# Substitutions in a minibinder against acylphosphatase

The target was acylphosphatase from Agrobacterium larrymoorei.

Target sequence: MVISHHQFPAPDHPWDNGPAIRKERMTILGSLDTRSFLPWINRHAAKLGLEQHIQHADQARIELILSGPVELIDAMEMGCSLGPINVWVEDIQRAEAVDQSV

Starting binder sequence: RTLQEAKREMKEEVRNNGSLELMEEIIEEGKRVAEELESPSEKIRLNALISMAEDFLGDESLSKDDRDMAAMRVELYLFVLRESR

Backbone model:
């Protein structure tokens, strides 16, 4: 039996100690009802334990910065891809976030 | 069938049929698949979606459509997993 009392299994590997934390830009393109989608994004990111900052939002494009374990950012992408009932997502683009342009 | 066709069908399912029984069946299938997966990353992603779906399905403050869509997000990932095999 592995230790089954862990709340969340941690990696035993030294380069995998703790979840791999990523900071990513996610760009969502489609026909986006932002009145329903923005609160949905806030709730889903909070449920996943992701830090989230909306950078831009309109009916065609939402850009946000997500920080947290990469697998949970992946789950966020899956959720966003379907979204709430009144949102149609055409594409999601992900990039590692950078703090400045050169 | 494509990812976009699957998404359209899932939204249509919610609009037309949206039964709690169907949503619970999706969640139970998700749990069974999660137990069988070998990839830790796939397990983490699927279990996160399942946990969110269970939270949403039990939240009486949400509309029925919003609750059902949470289960459909589990179904979407199951579709992705089946297509990747």
């Amino acid at each position: 039996m592995v230790i089954s009392h862990h709340q969340f299994p941690a990696p035993d590997h030294p380069w995998d100690n703790g979840p791999a934390i990523r900071k990513e830009r996610m760009t969502i393109l489609g026909s986006l009802d932002t009145r329903s989608f923005l609160p949905w994004i806030n709730r889903h990111a909070a449920k996943l334990g992701l830090e989230q900052h909306i950078q831009h939002a309109d009916q065609a494009r939402i850009e946000l910065i997500l920080s947290g374990p990469v697998e949970l950012i992946d789950a966020m992408e899956m959720g966003c891809s379907l979204g709430p009932i009144n949102v149609w997502v055409e594409d999601i683009q992900r990039a590692e976030a950078v703090d400045q342009s050169v | 069938r494509t990812l976009q066709e699957a998404k359209r069908e899932m939204k249509e399912e919610v609009r037309n049929n949206g039964s709690l029984e169907l949503m619970e069946e999706i969640i139970e299938e998700g749990k069974r698949v999660a137990e069988e997966l070998e990839s830790p990353s796939e397990k983490i992603r699927l279990n996160a979606l399942i946990s969110m779906a269970e939270d949403f399905l039990g939240d009486e403050s949400l509309s029925k459509d919003d609750r059902d869509m949470a289960a459909m997000r589990v179904e979407l990932y199951l579709f992705v997993l089946r297509e990747s095999r």

All structures and binding changes described here were predicted by computation, not observed in experiments.

## Trial 1: Tyrosine in place of Asp65

The binder's Asp65, in helix 4, rested against the target's Ile85. With tyrosine there, the variant was predicted to bind about as tightly as the starting design, which remained the baseline. The ring also met Ile85, and the binder's Arg73 picked up target His44, but the extra bulk apparently added little.

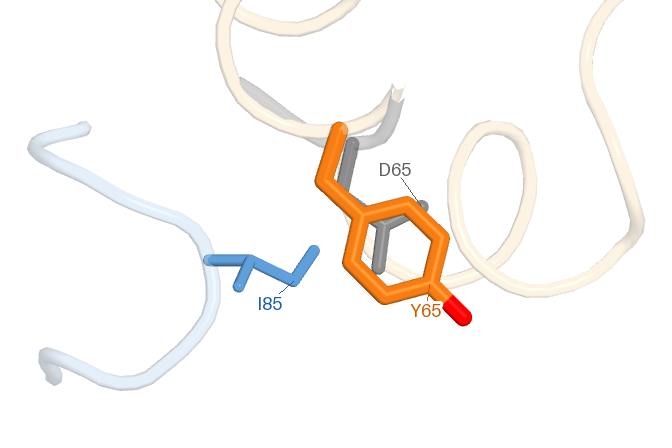
Tyrosine in place of Asp65 near target Ile85, with the old side chain gray, the new one orange and target residues blue. Here and below, any dashes link polar atoms that lie close in one sampled model; the text counts only contacts that most of the models share.

## Trial 2: Isoleucine in place of Arg45, lysine in place of Glu75

In binder helix 3, Arg45 lay against target Glu71 and formed a salt bridge with Asp74. The binder's Glu75, in helix 4, had no lasting target contact. Predicted affinity following these substitutions turned out higher, and both entered the baseline.

Ile45 gave up the salt bridge but touched target Glu71, Asp74 and now Ala75, while Lys75 stayed clear. Added packing or the changed surface charge may have helped, but neither substitution was tested alone.

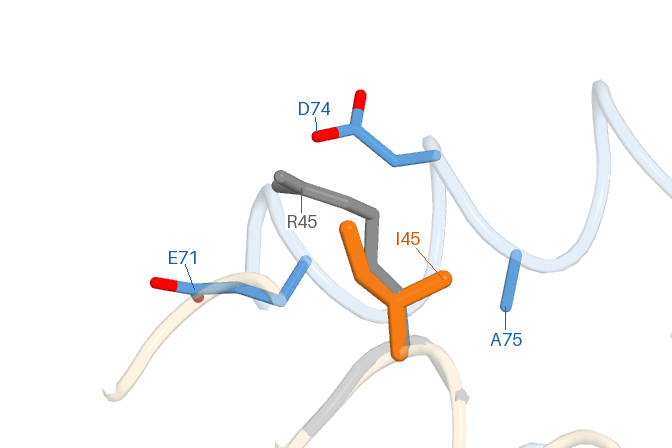
Isoleucine in place of Arg45, with target Glu71, Asp74 and Ala75.

## Trial 3: Glutamate in place of Arg73

Arg73, in binder helix 4, reached across target Trp40, Gly79 and Leu82, and hydrogen-bonded to His44 and the Gly83 backbone. Glutamate there increased the binder's computed affinity and was carried forward.

Glu73 touched only target His44 and Gly79, keeping the hydrogen bond to the histidine. The binder's Ser51 and Met52 also gained contact with target Lys47, although binder Asp55 lost its salt bridge to it. A shorter polar side chain probably fitted this pocket more comfortably.

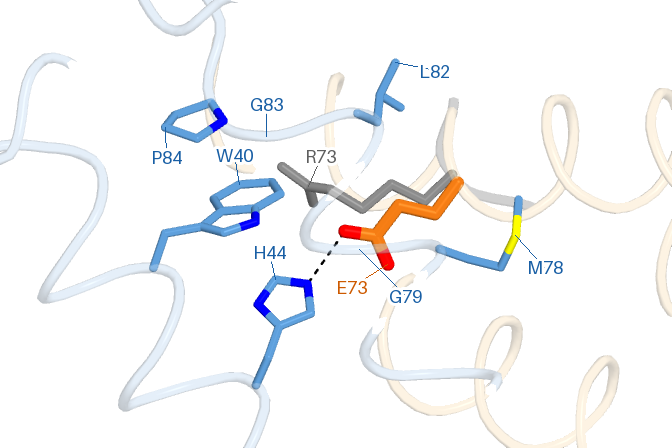
Glutamate in place of Arg73, with target Trp40, His44, Gly79 and Leu82.

## Trial 4: Threonine in place of Asp55

Asp55, in binder helix 3, formed a salt bridge with target Arg43 and leaned on Lys47. The threonine variant was expected to bind about equally well, so the baseline stood. Thr55 hydrogen-bonded to target Lys47, perhaps making up for the lost charge pair.

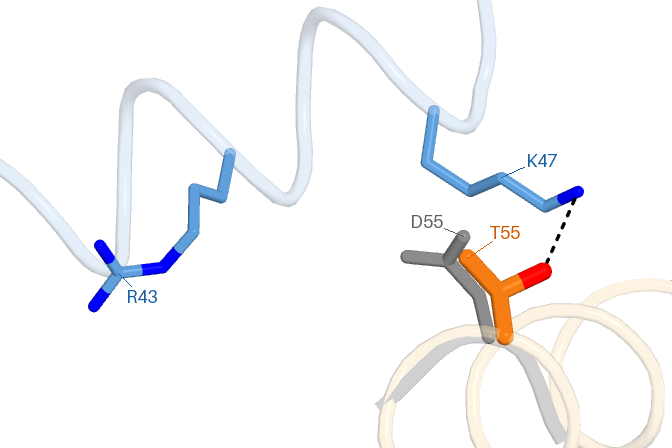
Threonine in place of Asp55, with target Arg43 and Lys47.

## Trial 5: Isoleucine in place of Leu49

Leu49, in binder helix 3, sat against target Ala75 and Met78. Set against the baseline, the isoleucine variant had much the same predicted affinity and was not kept. It touched the same two residues, suggesting that this nonpolar patch accepted either branching pattern.

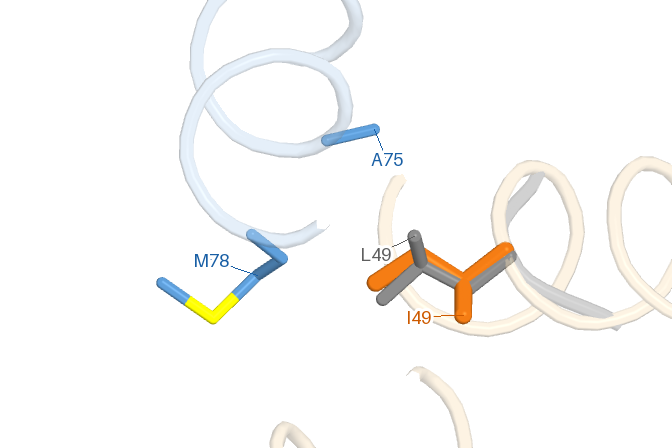
Isoleucine in place of Leu49, with target Ala75 and Met78.

## Trial 6: Valine in place of Ile45, arginine in place of Glu73

The binder's Ile45 touched target Glu71, Asp74 and Ala75, while its Glu73 hydrogen-bonded to His44 and met Gly79. Modelled affinity after these substitutions came out far lower, and both were dropped.

Val45 kept the same partners. Arg73 stretched back toward target Leu82 and Gly83 without bonding to His44, and the binder's Asp66 and Met69 lost contact with target Trp40. Given trial 3, arginine was the likelier cause, though valine may have contributed.

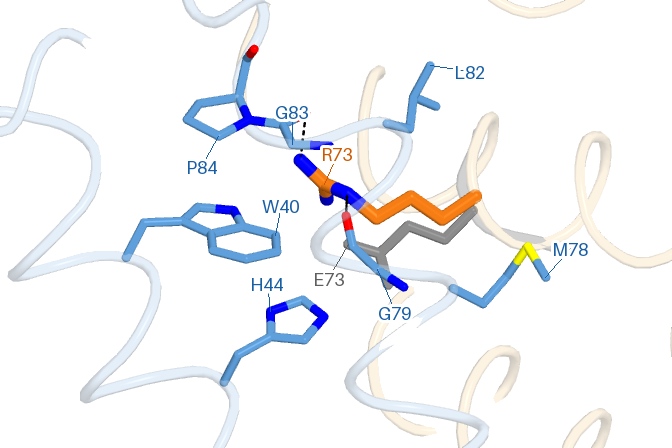
Arginine in place of Glu73, with target Trp40, His44, Leu82 and Gly83.

## Trial 7: Glutamine in place of Lys11, phenylalanine in place of Leu62

From binder helix 1, Lys11 hydrogen-bonded to the target backbone at Leu82, Pro84 and Val87, and also touched Ile85 and Trp88. Leu62, in a binder loop, met target Arg43. The pair hardly altered predicted affinity, and the baseline stayed.

Of those hydrogen bonds, Gln11 retained only the one to Val87. Phe62 added target Pro39, and the binder's Asp66 bonded to the target's Ile85 backbone, so gains may have offset losses.

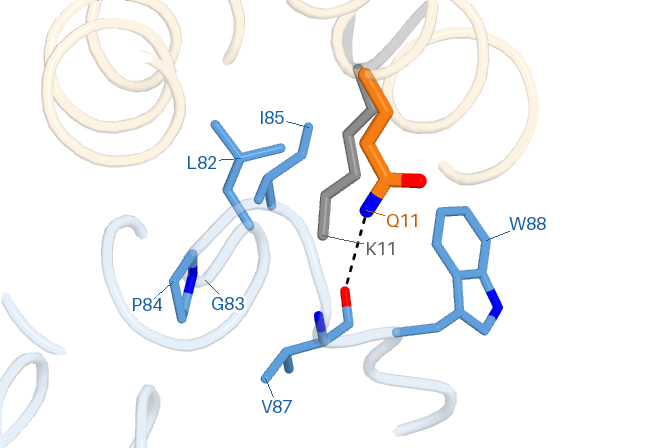
Glutamine in place of Lys11, with target Leu82, Pro84, Val87 and Trp88.

## Trial 8: Arginine in place of Lys11

This substitution changed only the binder's Lys11, with its hydrogen bonds to the target backbone. The variant was computed to bind about as well as the baseline and was set aside. Arg11 lost those bonds yet still lay against target Ile85 and Trp88. Packing, which all three side chains provided, may have mattered more here.

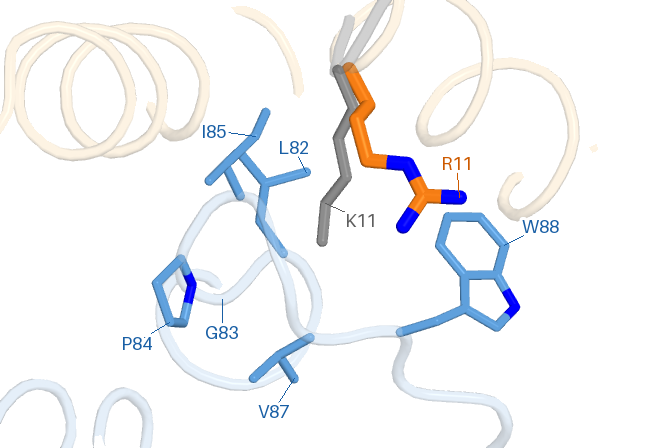
Arginine in place of Lys11, with target Leu82, Ile85, Val87 and Trp88.

## Trial 9: Phenylalanine in place of Leu49, methionine in place of Glu73

The binder's Leu49 covered target Ala75 and Met78, and its Glu73 bonded to His44. Compared with the baseline, the variant was predicted to bind more weakly, so it was discarded.

Phe49 traded target Met78 for His44, while Met73 left His44 and lay against Met78, Gly79 and Leu82. The binder's Ile44 and Ile45 both lost target Glu71. The ring may have displaced helix 3, or the missing hydrogen bond may have cost affinity; the trial could not separate them.

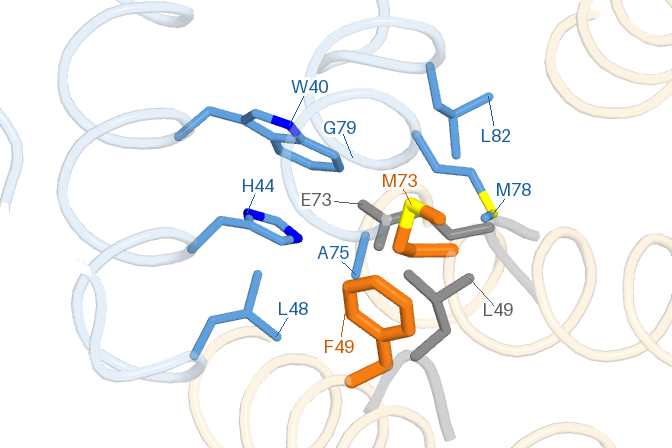
Phenylalanine in place of Leu49 and methionine in place of Glu73, with target His44, Ala75, Met78 and Leu82.

## Trial 10: Proline in place of Lys7, glutamate in place of Arg15

In binder helix 1, Lys7 hydrogen-bonded to the target backbone at Ser81 and Val89 and touched Leu82 and Trp88. Arg15 bonded to the target's Ile85 backbone. Expected affinity following these substitutions was lower, and neither was kept.

Pro7 touched only target Leu82, Glu15 met Ile85 without a hydrogen bond, and the binder's Gln4 shifted from target Trp88 and Val89 to Glu90. Neither new side chain could donate to backbone carbonyls, and proline tends to distort helices, so either could have been responsible.

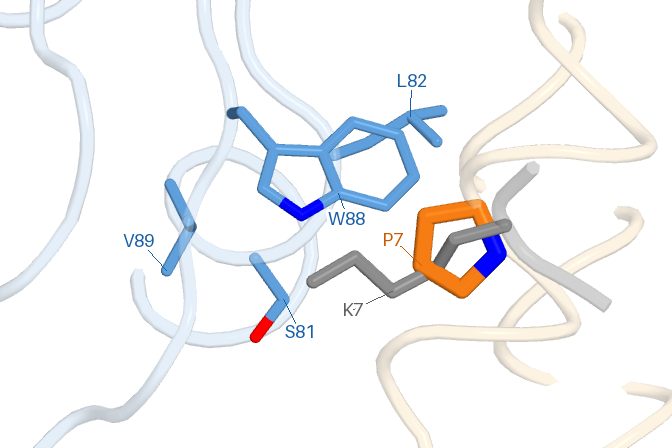
Proline in place of Lys7, with target Ser81, Leu82, Trp88 and Val89.

## Trial 11: Glutamate in place of Ile45, lysine in place of Ser51

In binder helix 3, Ile45 lay against target Glu71, Asp74 and Ala75, and Ser51 hydrogen-bonded to Lys47. These substitutions left the binder's computed affinity about where it was, and the baseline held.

Glu45 lost target Ala75 and brought a negative charge near Asp74, while Lys51 only grazed Lys47. The contacts did not explain this tolerance, which cautioned against crediting trial 2 to nonpolar packing alone.

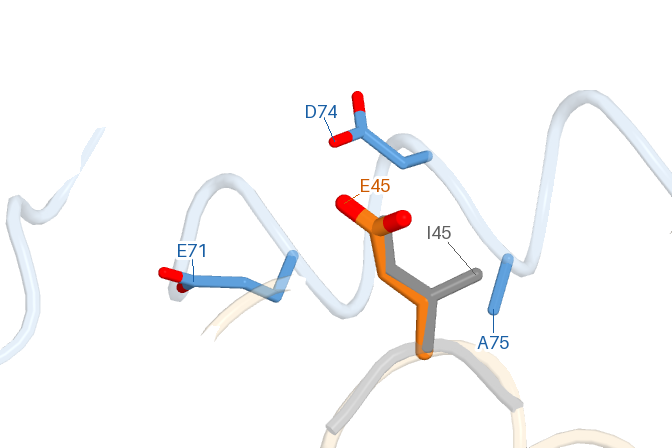
Glutamate in place of Ile45, with target Glu71, Asp74 and Ala75.

## Trial 12: Glutamine in place of Met72, arginine in place of Leu76

In binder helix 4, Met72 just brushed target Leu82, and Leu76 nestled against Met78 and Leu82. The variant was predicted to bind far worse and was rejected. No reliable bound arrangement emerged, so its contacts were unknown. A charge against that nonpolar surface was a plausible cause, although glutamine's share could not be isolated.

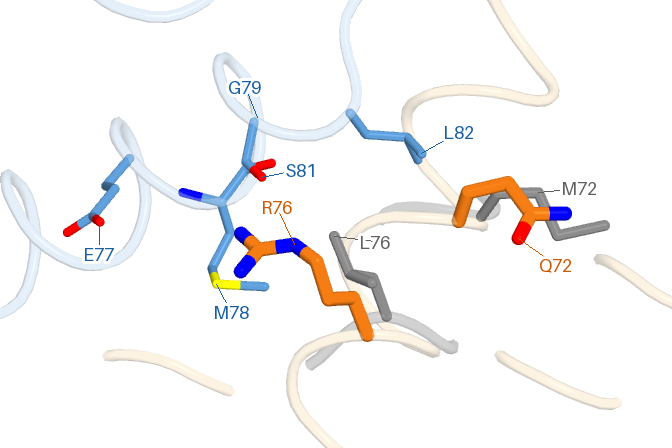
Glutamine in place of Met72 and arginine in place of Leu76, laid onto the baseline's pose near target Met78 and Leu82.

## Trial 13: Aspartate in place of Ser41

Ser41, in binder helix 3, hydrogen-bonded to target Glu71. The aspartate variant roughly matched the baseline in modelled affinity and was not adopted. Asp41 still touched Glu71 but swapped the hydrogen bond for a like-charge encounter, suggesting that this contact contributed little.

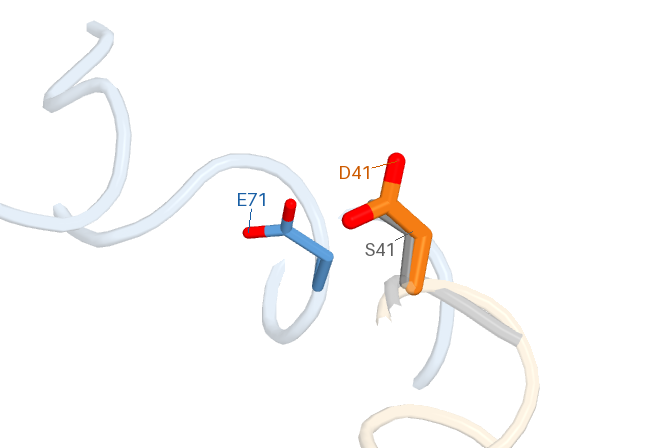
Aspartate in place of Ser41, with target Glu71.

## Trial 14: Aspartate in place of Glu73

The binder's Glu73 bonded to target His44 and touched Gly79. Predicted affinity with aspartate turned out essentially unchanged, and glutamate stayed. Asp73 no longer reached Gly79 but kept the hydrogen bond, which seemed sufficient for a short side chain here.

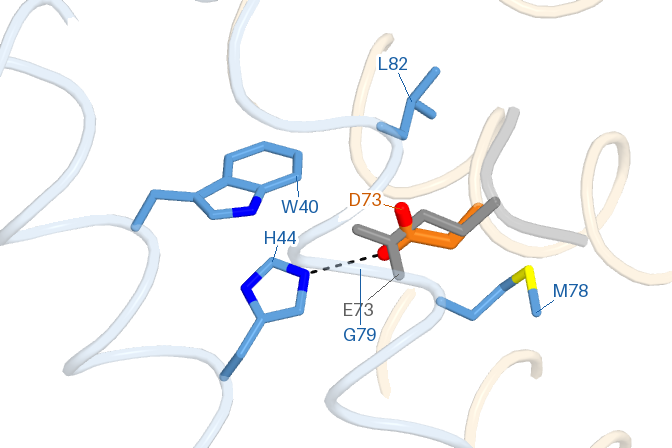
Aspartate in place of Glu73, with target His44 and Gly79.

## Trial 15: Tyrosine in place of Phe56

Phe56, in binder helix 3, lay against target Trp40, Arg43 and His44. Tyrosine did not appreciably alter the computed affinity, so the baseline remained. It preserved those contacts and added a hydrogen bond to His44, perhaps one that merely replaced a bond to water.

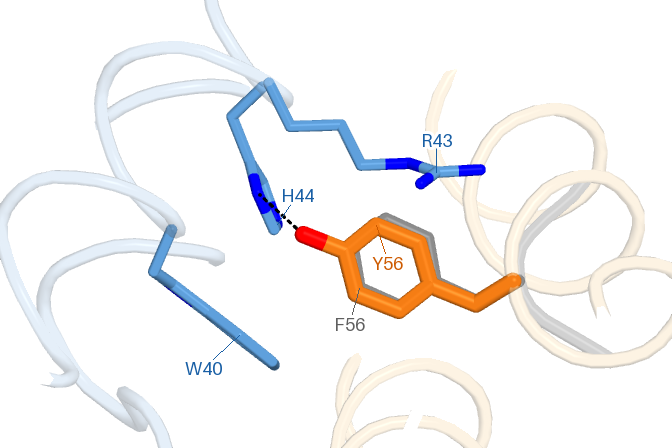
Tyrosine in place of Phe56, with target Trp40, Arg43 and His44.

## Trial 16: Phenylalanine in place of Glu73

The binder's Glu73 sat between target His44 and Gly79, bonded to the histidine. The phenylalanine variant was expected to bind far worse and was dropped.

The ring touched target Trp40, His44, Gly79 and Leu82 but offered no hydrogen bond, and the binder's Ser51 and Asp55 lost their bonds to target Lys47 and Arg43. Like arginine and methionine, it extended to Leu82, suggesting that bulk reaching that far crowded the pocket.

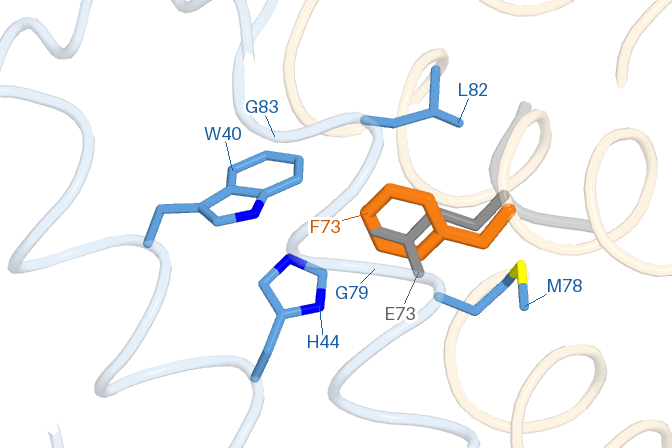
Phenylalanine in place of Glu73, with target Trp40, His44, Gly79 and Leu82.

## Trial 17: Lysine in place of Ser51

The binder's Ser51 hydrogen-bonded to target Lys47. With lysine as the only change, variant and baseline were predicted to bind alike, and serine stayed. Lys51 made no persistent target contact, while the binder's Asp55 moved its salt bridge from target Arg43 to Lys47. The serine's bond appeared dispensable.

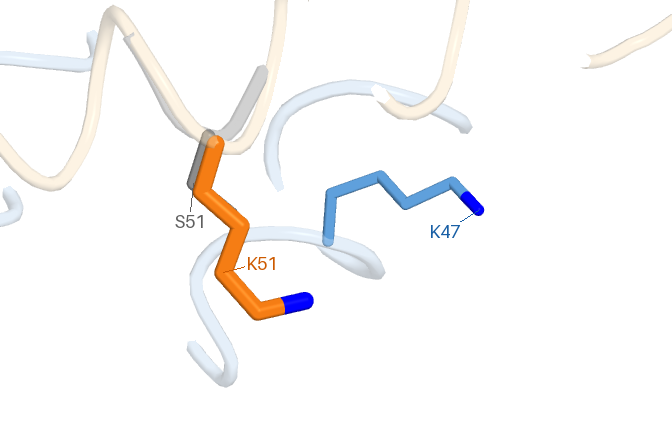
Lysine in place of Ser51, with target Lys47.

## Trial 18: Isoleucine in place of Leu49, glutamine in place of Glu73

The binder's Leu49 met target Ala75 and Met78, and its Glu73 bonded to His44. Modelled affinity after these substitutions came out about the same, leaving the baseline in place.

Ile49 behaved as in trial 5. Gln73 kept the bond to target His44 and touched Trp40 and Gly79 without reaching Leu82, so a negative charge was probably unnecessary.

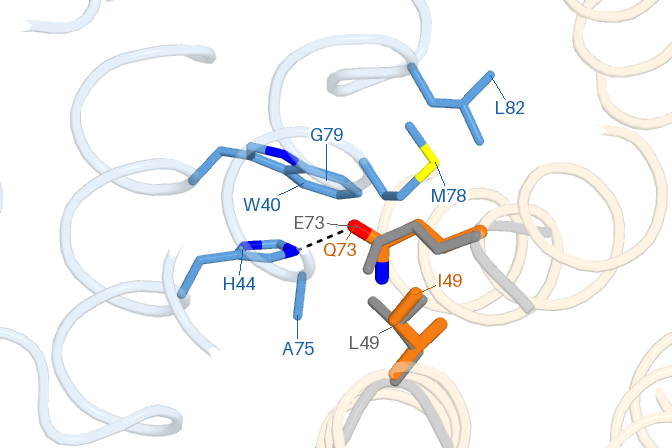
Isoleucine in place of Leu49 and glutamine in place of Glu73, with target His44, Ala75, Met78 and Gly79.

## The final design

The best design came from trial 3 and carried isoleucine in place of Arg45, glutamate in place of Arg73 and lysine in place of Glu75. It was predicted to bind far better than the starting design, with a confidently modelled interface.

Final binder sequence: RTLQEAKREMKEEVRNNGSLELMEEIIEEGKRVAEELESPSEKIILNALISMAEDFLGDESLSKDDRDMAAMEVKLYLFVLRESR

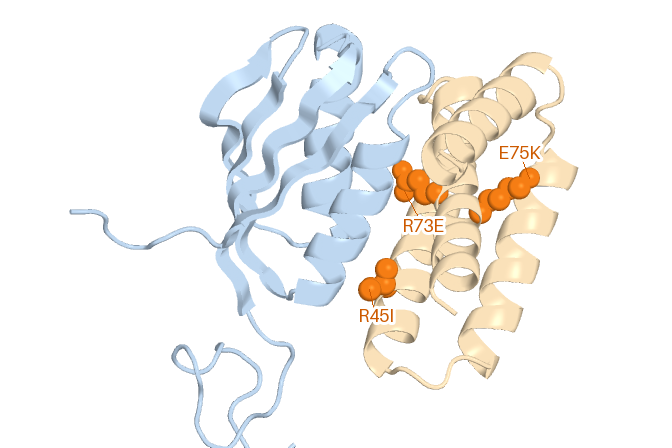
The final complex, with the target pale blue, the binder pale orange and side chains that differ from the start as orange spheres.

## What this target wants from a binder

Most clearly, the predictions favored a compact polar side chain at binder position 73, hydrogen-bonding to target His44. Glutamate, aspartate and glutamine served about equally, whereas variants with arginine, phenylalanine or methionine fared worse.

Against the target's Ala75, Met78 and Leu82, they favored aliphatic packing: leucine or isoleucine at binder position 49, and leucine at 76. Either phenylalanine or tyrosine suited position 56, beside target Trp40, Arg43 and His44. In helix 1, they favored retaining Lys7 and Arg15 as donors to the target backbone.

Binder positions 11, 41, 45, 51, 55, 62 and 65 tolerated change. The combinations to avoid, on evidence from paired substitutions only, were Gln72 with Arg76, Pro7 with Glu15, and Phe49 with Met73.